User: A glutamate on one strand of a biotin/lipoyl-containing protein from Bacillota meets this nanobody with both its backbone and its side chain. How is the interface built around it?

Target: MRKFNINVNGTMYEVDVEEVGGDAPVRPSVQAAKPAPKAATPKKQTPKAAVVEGQVDIKSPMPGSIFKINVSENETVEAGQVLLILEAMKMENEIVAPQAGTVSKIMVNEGVSVNTGDQLVIIE

Starting nanobody: QVQLQESGGGLVQAGGSLRLSCAASGRADSLKIMGWFRQAPGKEREFVAAVMVDYDVTYYADSVKGRFTISRDNAKNTVFLQMNSLKPEDTAVYYCAGNNYYVILKHDSAVDYWGKGTQVTVSS

The predicted pose of the binder on its target:
Amino acid sequence: MRKFNINVNGTMYEVDVEEVGGDAPVRPSVQAAKPAPKAATPKKQTPKAAVVEGQVDIKSPMPGSIFKINVSENETVEAGQVLLILEAMKMENEIVAPQAGTVSKIMVNEGVSVNTGDQLVIIE
Amino acid sequence: QVQLQESGGGLVQAGGSLRLSCAASGRADSLKIMGWFRQAPGKEREFVAAVMVDYDVTYYADSVKGRFTISRDNAKNTVFLQMNSLKPEDTAVYYCAGNNYYVILKHDSAVDYWGKGTQVTVSS
């Protein structure tokens, strides 16, 4: 029994799916019941680092995106040193260390969007 | 809310000195950086100097380095700008500025609070 299909351009098609392997989704019109392959994503996931005594919590002054991170974790910084650059409304805003210390944690990556008050860096 | 009030402006001869004051009231404890901008007639407002309220970290525009000194009196929530060796090109309205975050006060976008401005006129 030969079976044949011809691909057709410009026209709808006359598909011959006699060879459909059954890997297709069972419900092609399924939209509401999407089977999340991973566990449900947390609704809001703003990682929050605990701030211990002696640490300084550096927060975003405004909504924007992280343009550049000038420091690394465990790096020693001085007061007034630029930690990162926040781009807001196409202006670069330099976020600085208020005191000398060591970068304990960097809470963001370059290119990430942030809101006012989001943690950026923790200095100990 | 924070209120910023400038004083000390006036008319002075070239080569003279003036001392500007900016008193912060209201929720002044929330300020992290205070500073000064100036706007000459027909020019864009430009950064002059800034200081961290709780730390001894200062920033100056190149045009005023060595001539202007910013200082603070934390007991009175007051910032001062000592202007020495004044030139006619220093003629401008001087604005006190402040913010609640550790972001350098180099752009208007980094300023959370503005003063009303005080006129400084340097005659030749």

Model: All structures and outcomes here are computed predictions, not measurements. Numbering is sequential along each chain, without an antibody scheme.

That glutamate is Glu94. The binder's CDR3 pairs with its strand through backbone hydrogen bonds, Ile104 to target Glu94 and Tyr102 to target Val96, while binder Lys106 forms a salt bridge with the glutamate. CDR2 meets the target loops bearing Ala79, Gly80, Pro98 and Gln99.

User: Binder Tyr55, in CDR2, lies against target Pro98 and Gln99 and hydrogen-bonds to the latter. Say what Y55R does to the interaction.

Model: It tightens the predicted interaction, and this candidate becomes the current lead. Arginine keeps the Gln99 contacts and hydrogen-bonds to the target's Pro98 backbone. A flexible donor probably suits that exposed carbonyl better than a ring does.

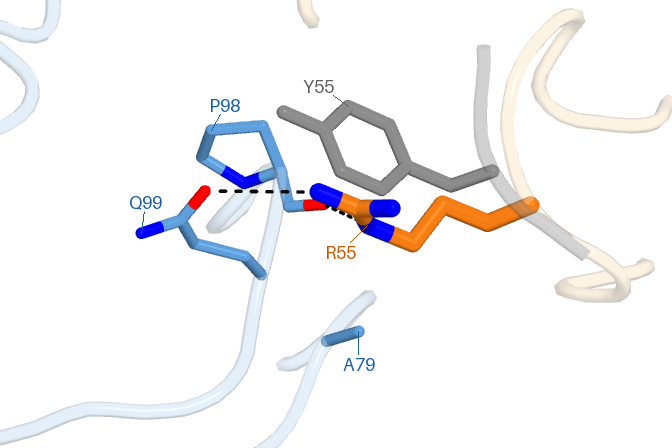
Y55R beside target Ala79, Pro98 and Gln99, with the old side chain gray, the new one orange and target residues blue. Throughout, dashed lines are the polar contacts of just the one model drawn; a bond that most other predictions lack is treated as absent in the text.

User: Binder Arg55 now holds that loop, and Val103 sits among target Pro61, Asn93 and Ile95. Does R55W/V103Y help or hurt?

Model: It hurts predicted binding badly. No reliable bound arrangement emerges, so there are no new contacts to read. Tyrosine may overfill the valine's space, but losing the arginine could also matter.

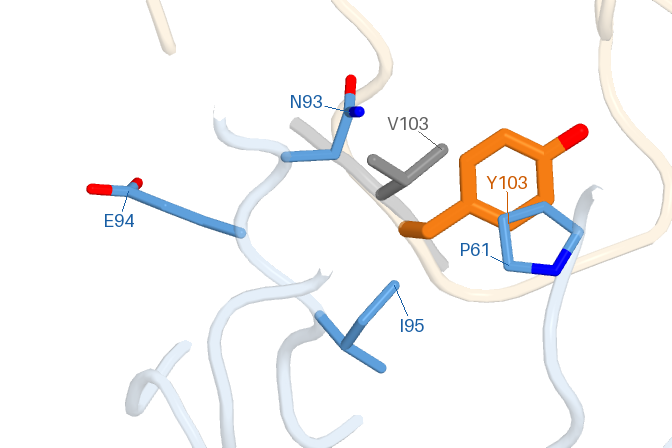
V103Y with target Pro61, Asn93 and Ile95.

User: The side chain of binder Ile104 rests on target Glu94 and Val96. What is the expected affinity change for I104V?

Model: A decrease. The backbone bond survives, but both side-chain contacts go. Valine, one carbon smaller, seems too short to cover the strand well.

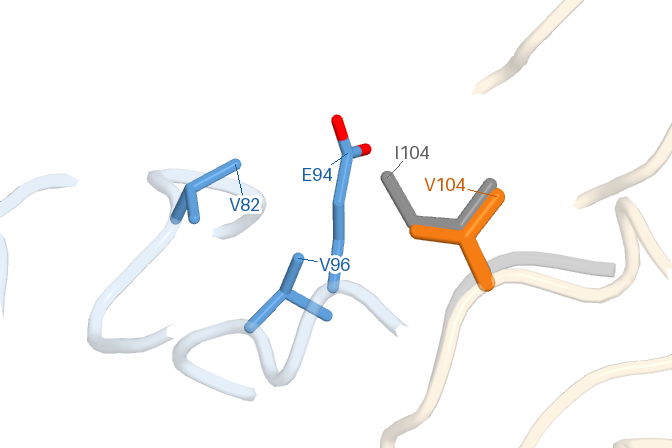
I104V near target Val82, Glu94 and Val96.

User: Binder Arg55 bonds to target Pro98 and Gln99, while Ile104 covers the strand. Tell me what R55Y/I104V does to affinity.

Model: It lowers predicted affinity. Tyrosine gives up the Pro98 backbone bond, valine's side chain reaches only target Val96, and binder Tyr59 loses its bond to target Gly80. This agrees with the earlier single-mutation comparisons.

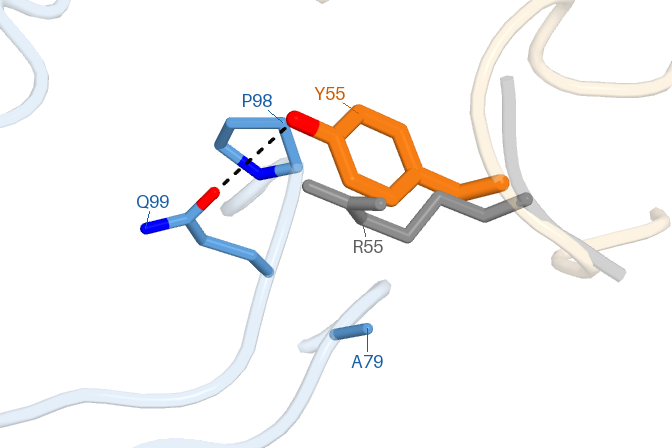
R55Y alongside target Ala79, Pro98 and Gln99.

User: Binder Tyr59 bonds to the target's Gly80 backbone, and Val103 nestles by target Pro61, Asn93 and Ile95. Does Y59A/V103Y help or hurt?

Model: It hurts severely in the prediction, leaving no trustworthy complex. Both candidates containing V103Y behave this way, which suggests crowding, though that mutation never appears alone.

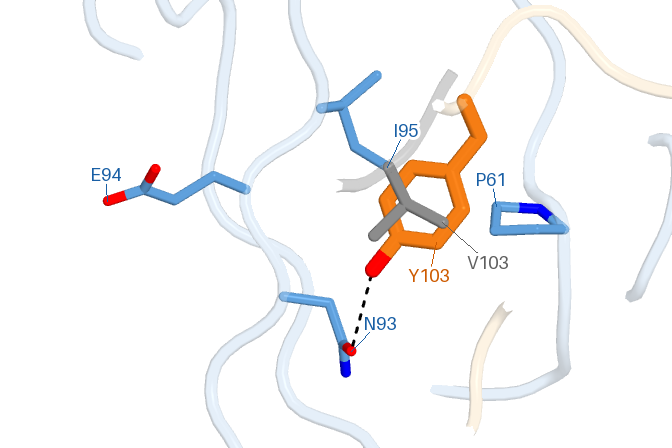
V103Y among target Pro61, Asn93, Glu94 and Ile95.

User: Back at binder Ile104, over target Glu94 and Val96, say what I104L does to the interaction.

Model: Nothing notable; the modelled interaction holds, and the current lead keeps isoleucine. Leucine retains the backbone bond and Glu94 packing but leaves Val96, while binder Ser109 gains a bond to target Asn93. An aliphatic side chain of equal size apparently serves as well.

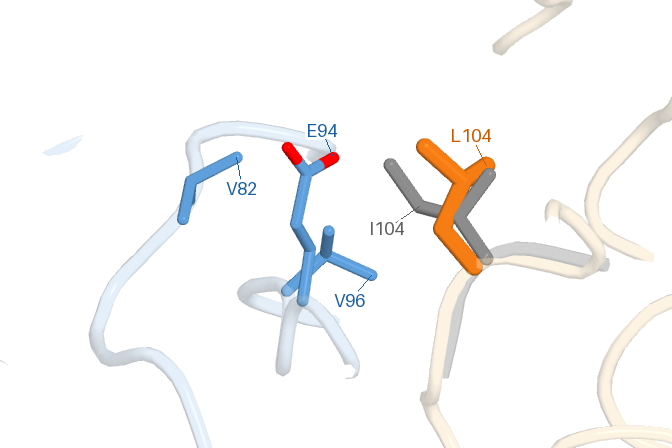
I104L beside target Val82, Glu94 and Val96.

User: Binder Arg55 bonds to target Pro98 and Gln99, and the binder's Tyr102 ring lies on target Val96 and Pro98. What affinity change is expected for R55L/Y102M?

Model: A decrease. Methionine preserves the tyrosine's contacts, but leucine only grazes target Ala79 and Pro98, and binder Met52 slips off target Val96. The arginine's lost hydrogen bonds are a plausible cause, though the two effects cannot be separated.

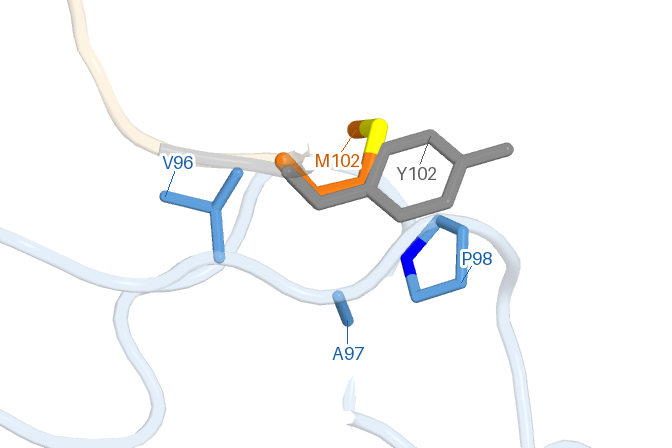
Y102M with target Val96, Ala97 and Pro98.

User: Binder Ala110, in CDR3, just brushes target Asn93. Tell me what A110I does to affinity.

Model: It leaves predicted affinity about unchanged and is not kept. Isoleucine reaches target Pro61, Met62 and Asn93, and binder Tyr101 picks up target Thr116. The contacts do not explain why this extra packing earns nothing.

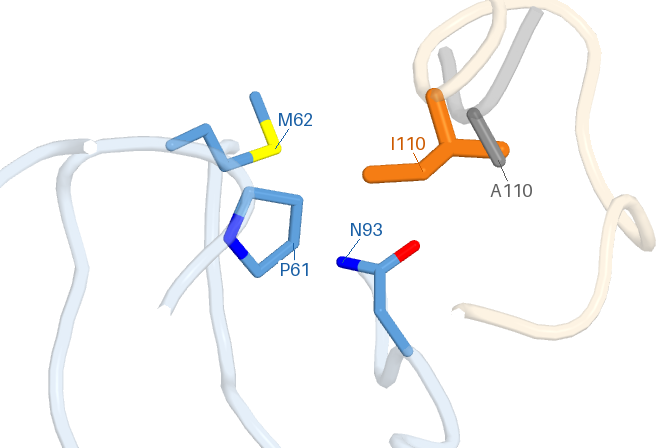
A110I facing target Pro61, Met62 and Asn93.

User: With binder Ile104 still spanning target Glu94 and Val96, does I104W help or hurt?

Model: It hurts predicted binding. Tryptophan keeps the backbone bond and Val96 contact but no longer leans on Glu94. Binder Tyr59 loses its bond to target Gly80, although binder Lys106 and Ser109 gain contacts. Together with valine and leucine, this suggests a preference for a medium aliphatic group lying against Glu94.

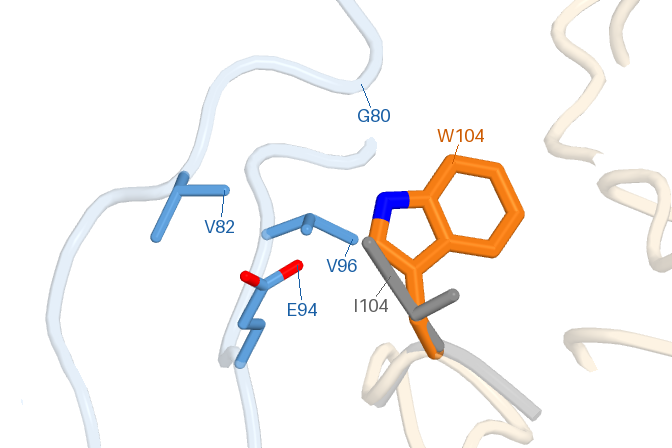
I104W near target Gly80, Val82, Glu94 and Val96.

User: Binder Arg55 engages target Pro98 and Gln99, and binder Lys106 pairs with target Glu94. What is the expected affinity change for R55Q/K106R?

Model: An increase, making this the current lead. Glutamine keeps the Pro98 backbone bond and trades Gln99 for target Ala79, arginine maintains the salt bridge, and binder Met52 loses target Val96. Arginine's broad charged group may suit the carboxylate better, but either mutation could supply the gain.

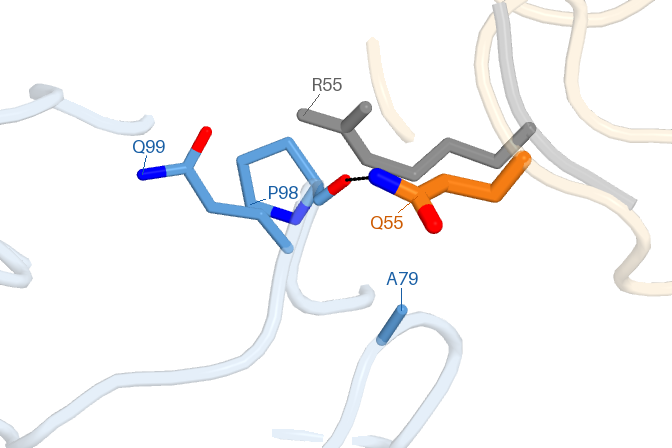
R55Q beside target Ala79, Pro98 and Gln99.

User: Binder Tyr102 and Ile104 together cover target Glu94, Val96 and Pro98. Say what Y102D/I104T does to the interaction.

Model: It greatly loosens the predicted interaction. Both backbone bonds persist, and threonine even adds a hydrogen bond to Glu94 while leaving Val96. Small polar groups probably cover this hydrophobic patch poorly, and aspartate puts a charge against Val96 and Pro98.

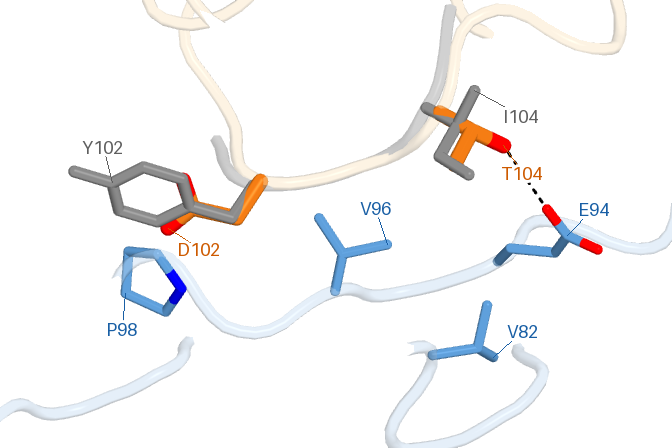
Y102D/I104T with target Glu94, Val96 and Pro98.

User: Binder Gln55 contacts target Ala79 and Pro98. Binder His107 rests on target Met91 and bonds to the Glu92 backbone. Tell me what Q55F/H107W does to affinity.

Model: It lowers predicted affinity sharply. Tryptophan reproduces the histidine's contacts, while phenylalanine lies against target Pro98 and Gln99 without a hydrogen bond. That missing donor or the added bulk may be responsible.

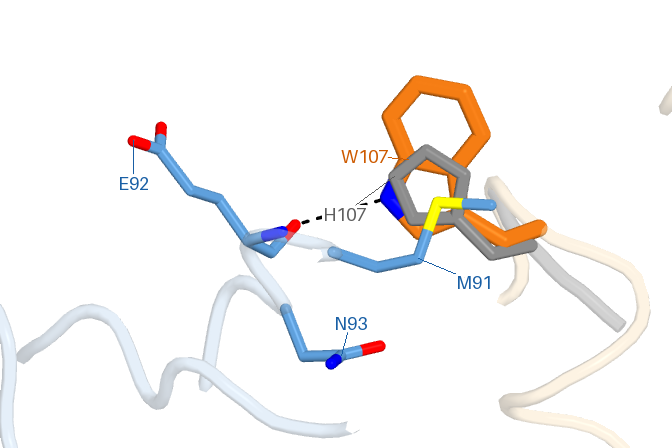
H107W next to target Met91, Glu92 and Asn93.

User: Binder Tyr101 stretches over target Lys59, Ser60 and Pro61, and binder Ala110 skims target Met62 and Asn93. Does Y101M/A110F help or hurt?

Model: It hurts modelled binding a great deal. Methionine retains only Pro61, and phenylalanine meets target Met89 and Asn93. Binder Tyr102 also loses its packing on target Val96, and binder His107 its bond to target Glu92, so the pair may unsettle CDR3 more widely.

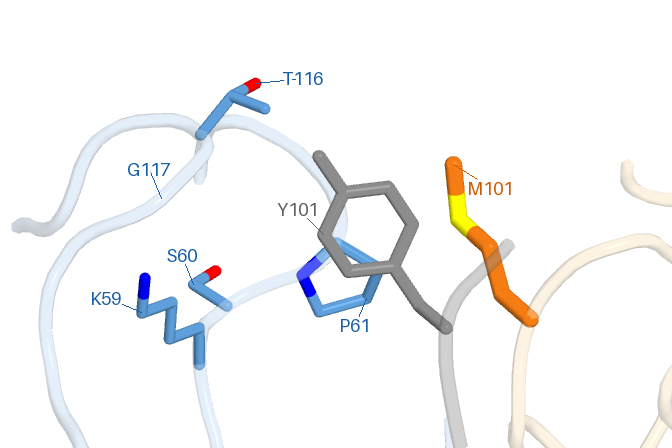
Y101M by target Lys59, Ser60 and Pro61.

User: Binder Val103 touches target Pro61, Asn93 and Ile95, whereas binder Ser109 hardly reaches target Met62, Met91 and Asn93. What affinity change is expected for V103W/S109K?

Model: A large decrease. Tryptophan adds Met62 to the valine's contacts and lysine lies along target Met89 and Met91, but binder Gln55 loses its bond to target Pro98. Accommodating the big ring may displace the binder, though lysine could share the blame.

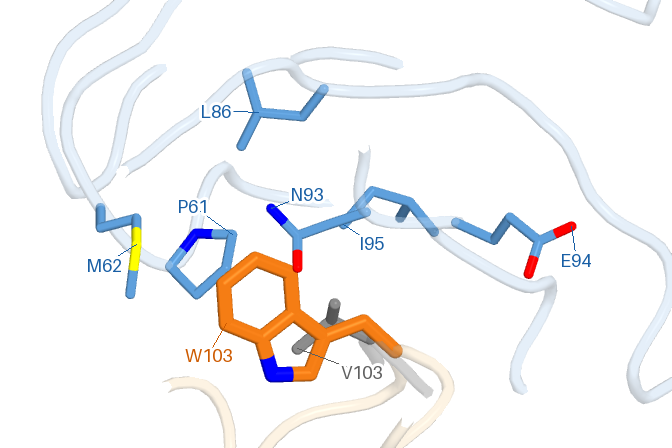
V103W amid target Pro61, Met62, Asn93 and Ile95.

User: From those same valine and serine contacts, say what V103I/S109T does to the interaction.

Model: It loosens the predicted interaction. Isoleucine loses target Ile95, threonine touches target Met89, and binder Tyr101 leaves target Ser60, although binder Met52 and Tyr59 settle against target Gly80. Even one extra carbon may be awkward at binder position 103, but this candidate does not isolate it.

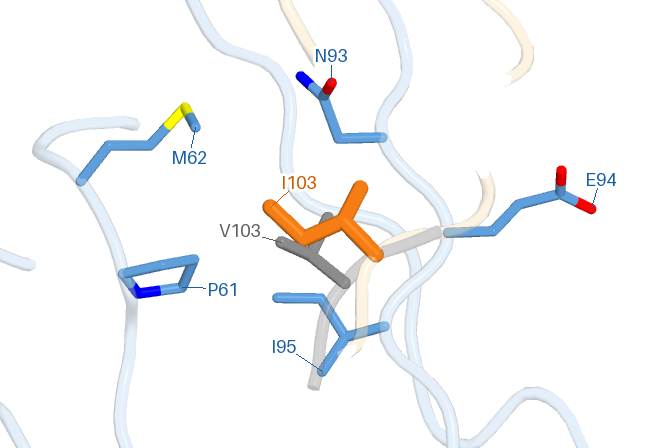
V103I with target Pro61, Asn93 and Ile95.

User: Binder Met52 leans on target Pro98, and binder Ala110 sits at the fringe of target Met62 and Asn93. Tell me what M52L/A110N does to affinity.

Model: It raises predicted affinity, and both mutations join the current lead. Leucine contacts target Ala79 and Pro98, and asparagine hydrogen-bonds to Asn93. Binder Gln55 exchanges its Pro98 bond for contact with target Gln99. A polar partner for Asn93, snugger CDR2 packing or both could explain the gain.

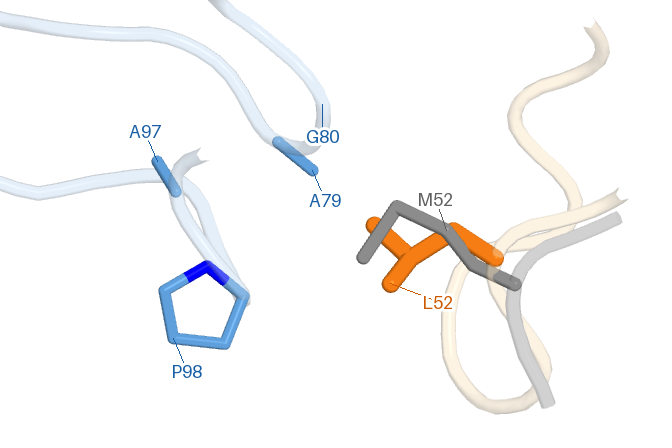
M52L near target Ala79, Gly80 and Pro98.

User: Neither Asp54 nor Asn99 of the binder touches the target consistently. Does D54S/N99T help or hurt?

Model: It helps predicted binding, and both carry forward. Serine bonds to the target's Pro98 backbone, while threonine makes no lasting contact. Binder Tyr102 gains target Ile58, and binder Gln55 leaves target Gln99. Serine can donate to a carbonyl where aspartate cannot, a likely advantage, though threonine might contribute by shaping CDR3.

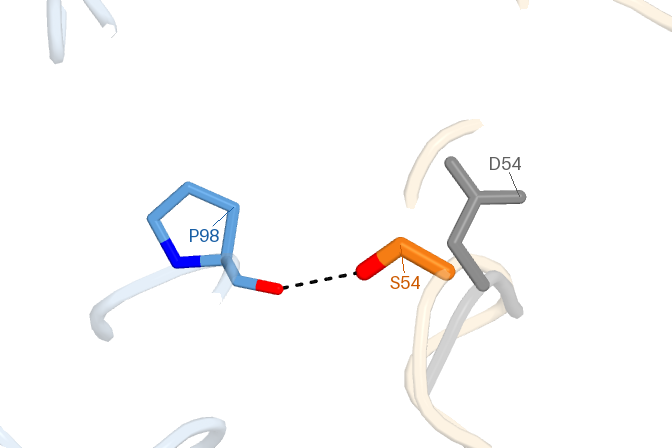
D54S beside target Pro98.

User: Binder Ile33, in CDR1, only grazes target Val96, and binder Val111 has no stable target contact. What is the expected affinity change for I33F/V111A?

Model: An increase, so this candidate becomes the current lead. Phenylalanine settles onto Val96, plausibly filling a gap beside the paired strands. Alanine stays off the interface, and an indirect contribution from it cannot be excluded.

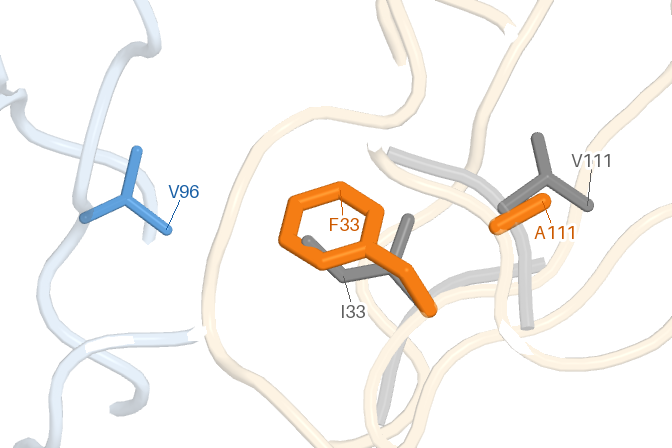
I33F/V111A with target Val96.

User: Which design comes out best overall?

Model: That one, with predicted binding far better than the start and a confidently modelled interface. It carries I33F/M52L/D54S/Y55Q/N99T/K106R/A110N/V111A.

Final nanobody: QVQLQESGGGLVQAGGSLRLSCAASGRADSLKFMGWFRQAPGKEREFVAAVLVSQDVTYYADSVKGRFTISRDNAKNTVFLQMNSLKPEDTAVYYCAGTNYYVILRHDSNADYWGKGTQVTVSS

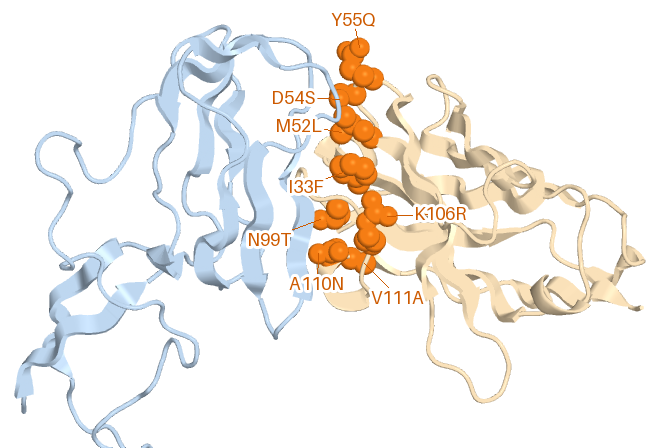
The whole final complex, with the target pale blue, the binder pale orange and side chains that differ from the start as orange spheres.

User: What does this target want from a binder?

Model: The predictions favor a CDR3 that pairs its backbone with target Glu94 and Val96 and lays well-sized hydrophobic side chains along that strand. On the binder, that means tyrosines at 101 and 102, a compact valine at 103, and isoleucine or leucine at 104. Polar partners follow: Arg106 for target Glu94, His107 for the target's Glu92 backbone, and Asn110 for target Asn93.

Around this core, they favor binder Phe33 on target Val96, binder Leu52 on target Pro98, and a donor for the Pro98 carbonyl at binder position 54 or 55. Binder Val57 and Tyr59 hold the target loop at Ala79 and Gly80.

They disfavor valine or tryptophan at binder position 104, as well as candidates that enlarge 103, lose the ring at 101, put small polar groups at 102 and 104, or make 55 hydrophobic. Only positions 55, 104 and 110 are probed by single mutations, so the other preferences are more tentative. Extra contact alone does not reliably improve predicted binding; the size and chemistry of each side chain appear to matter more.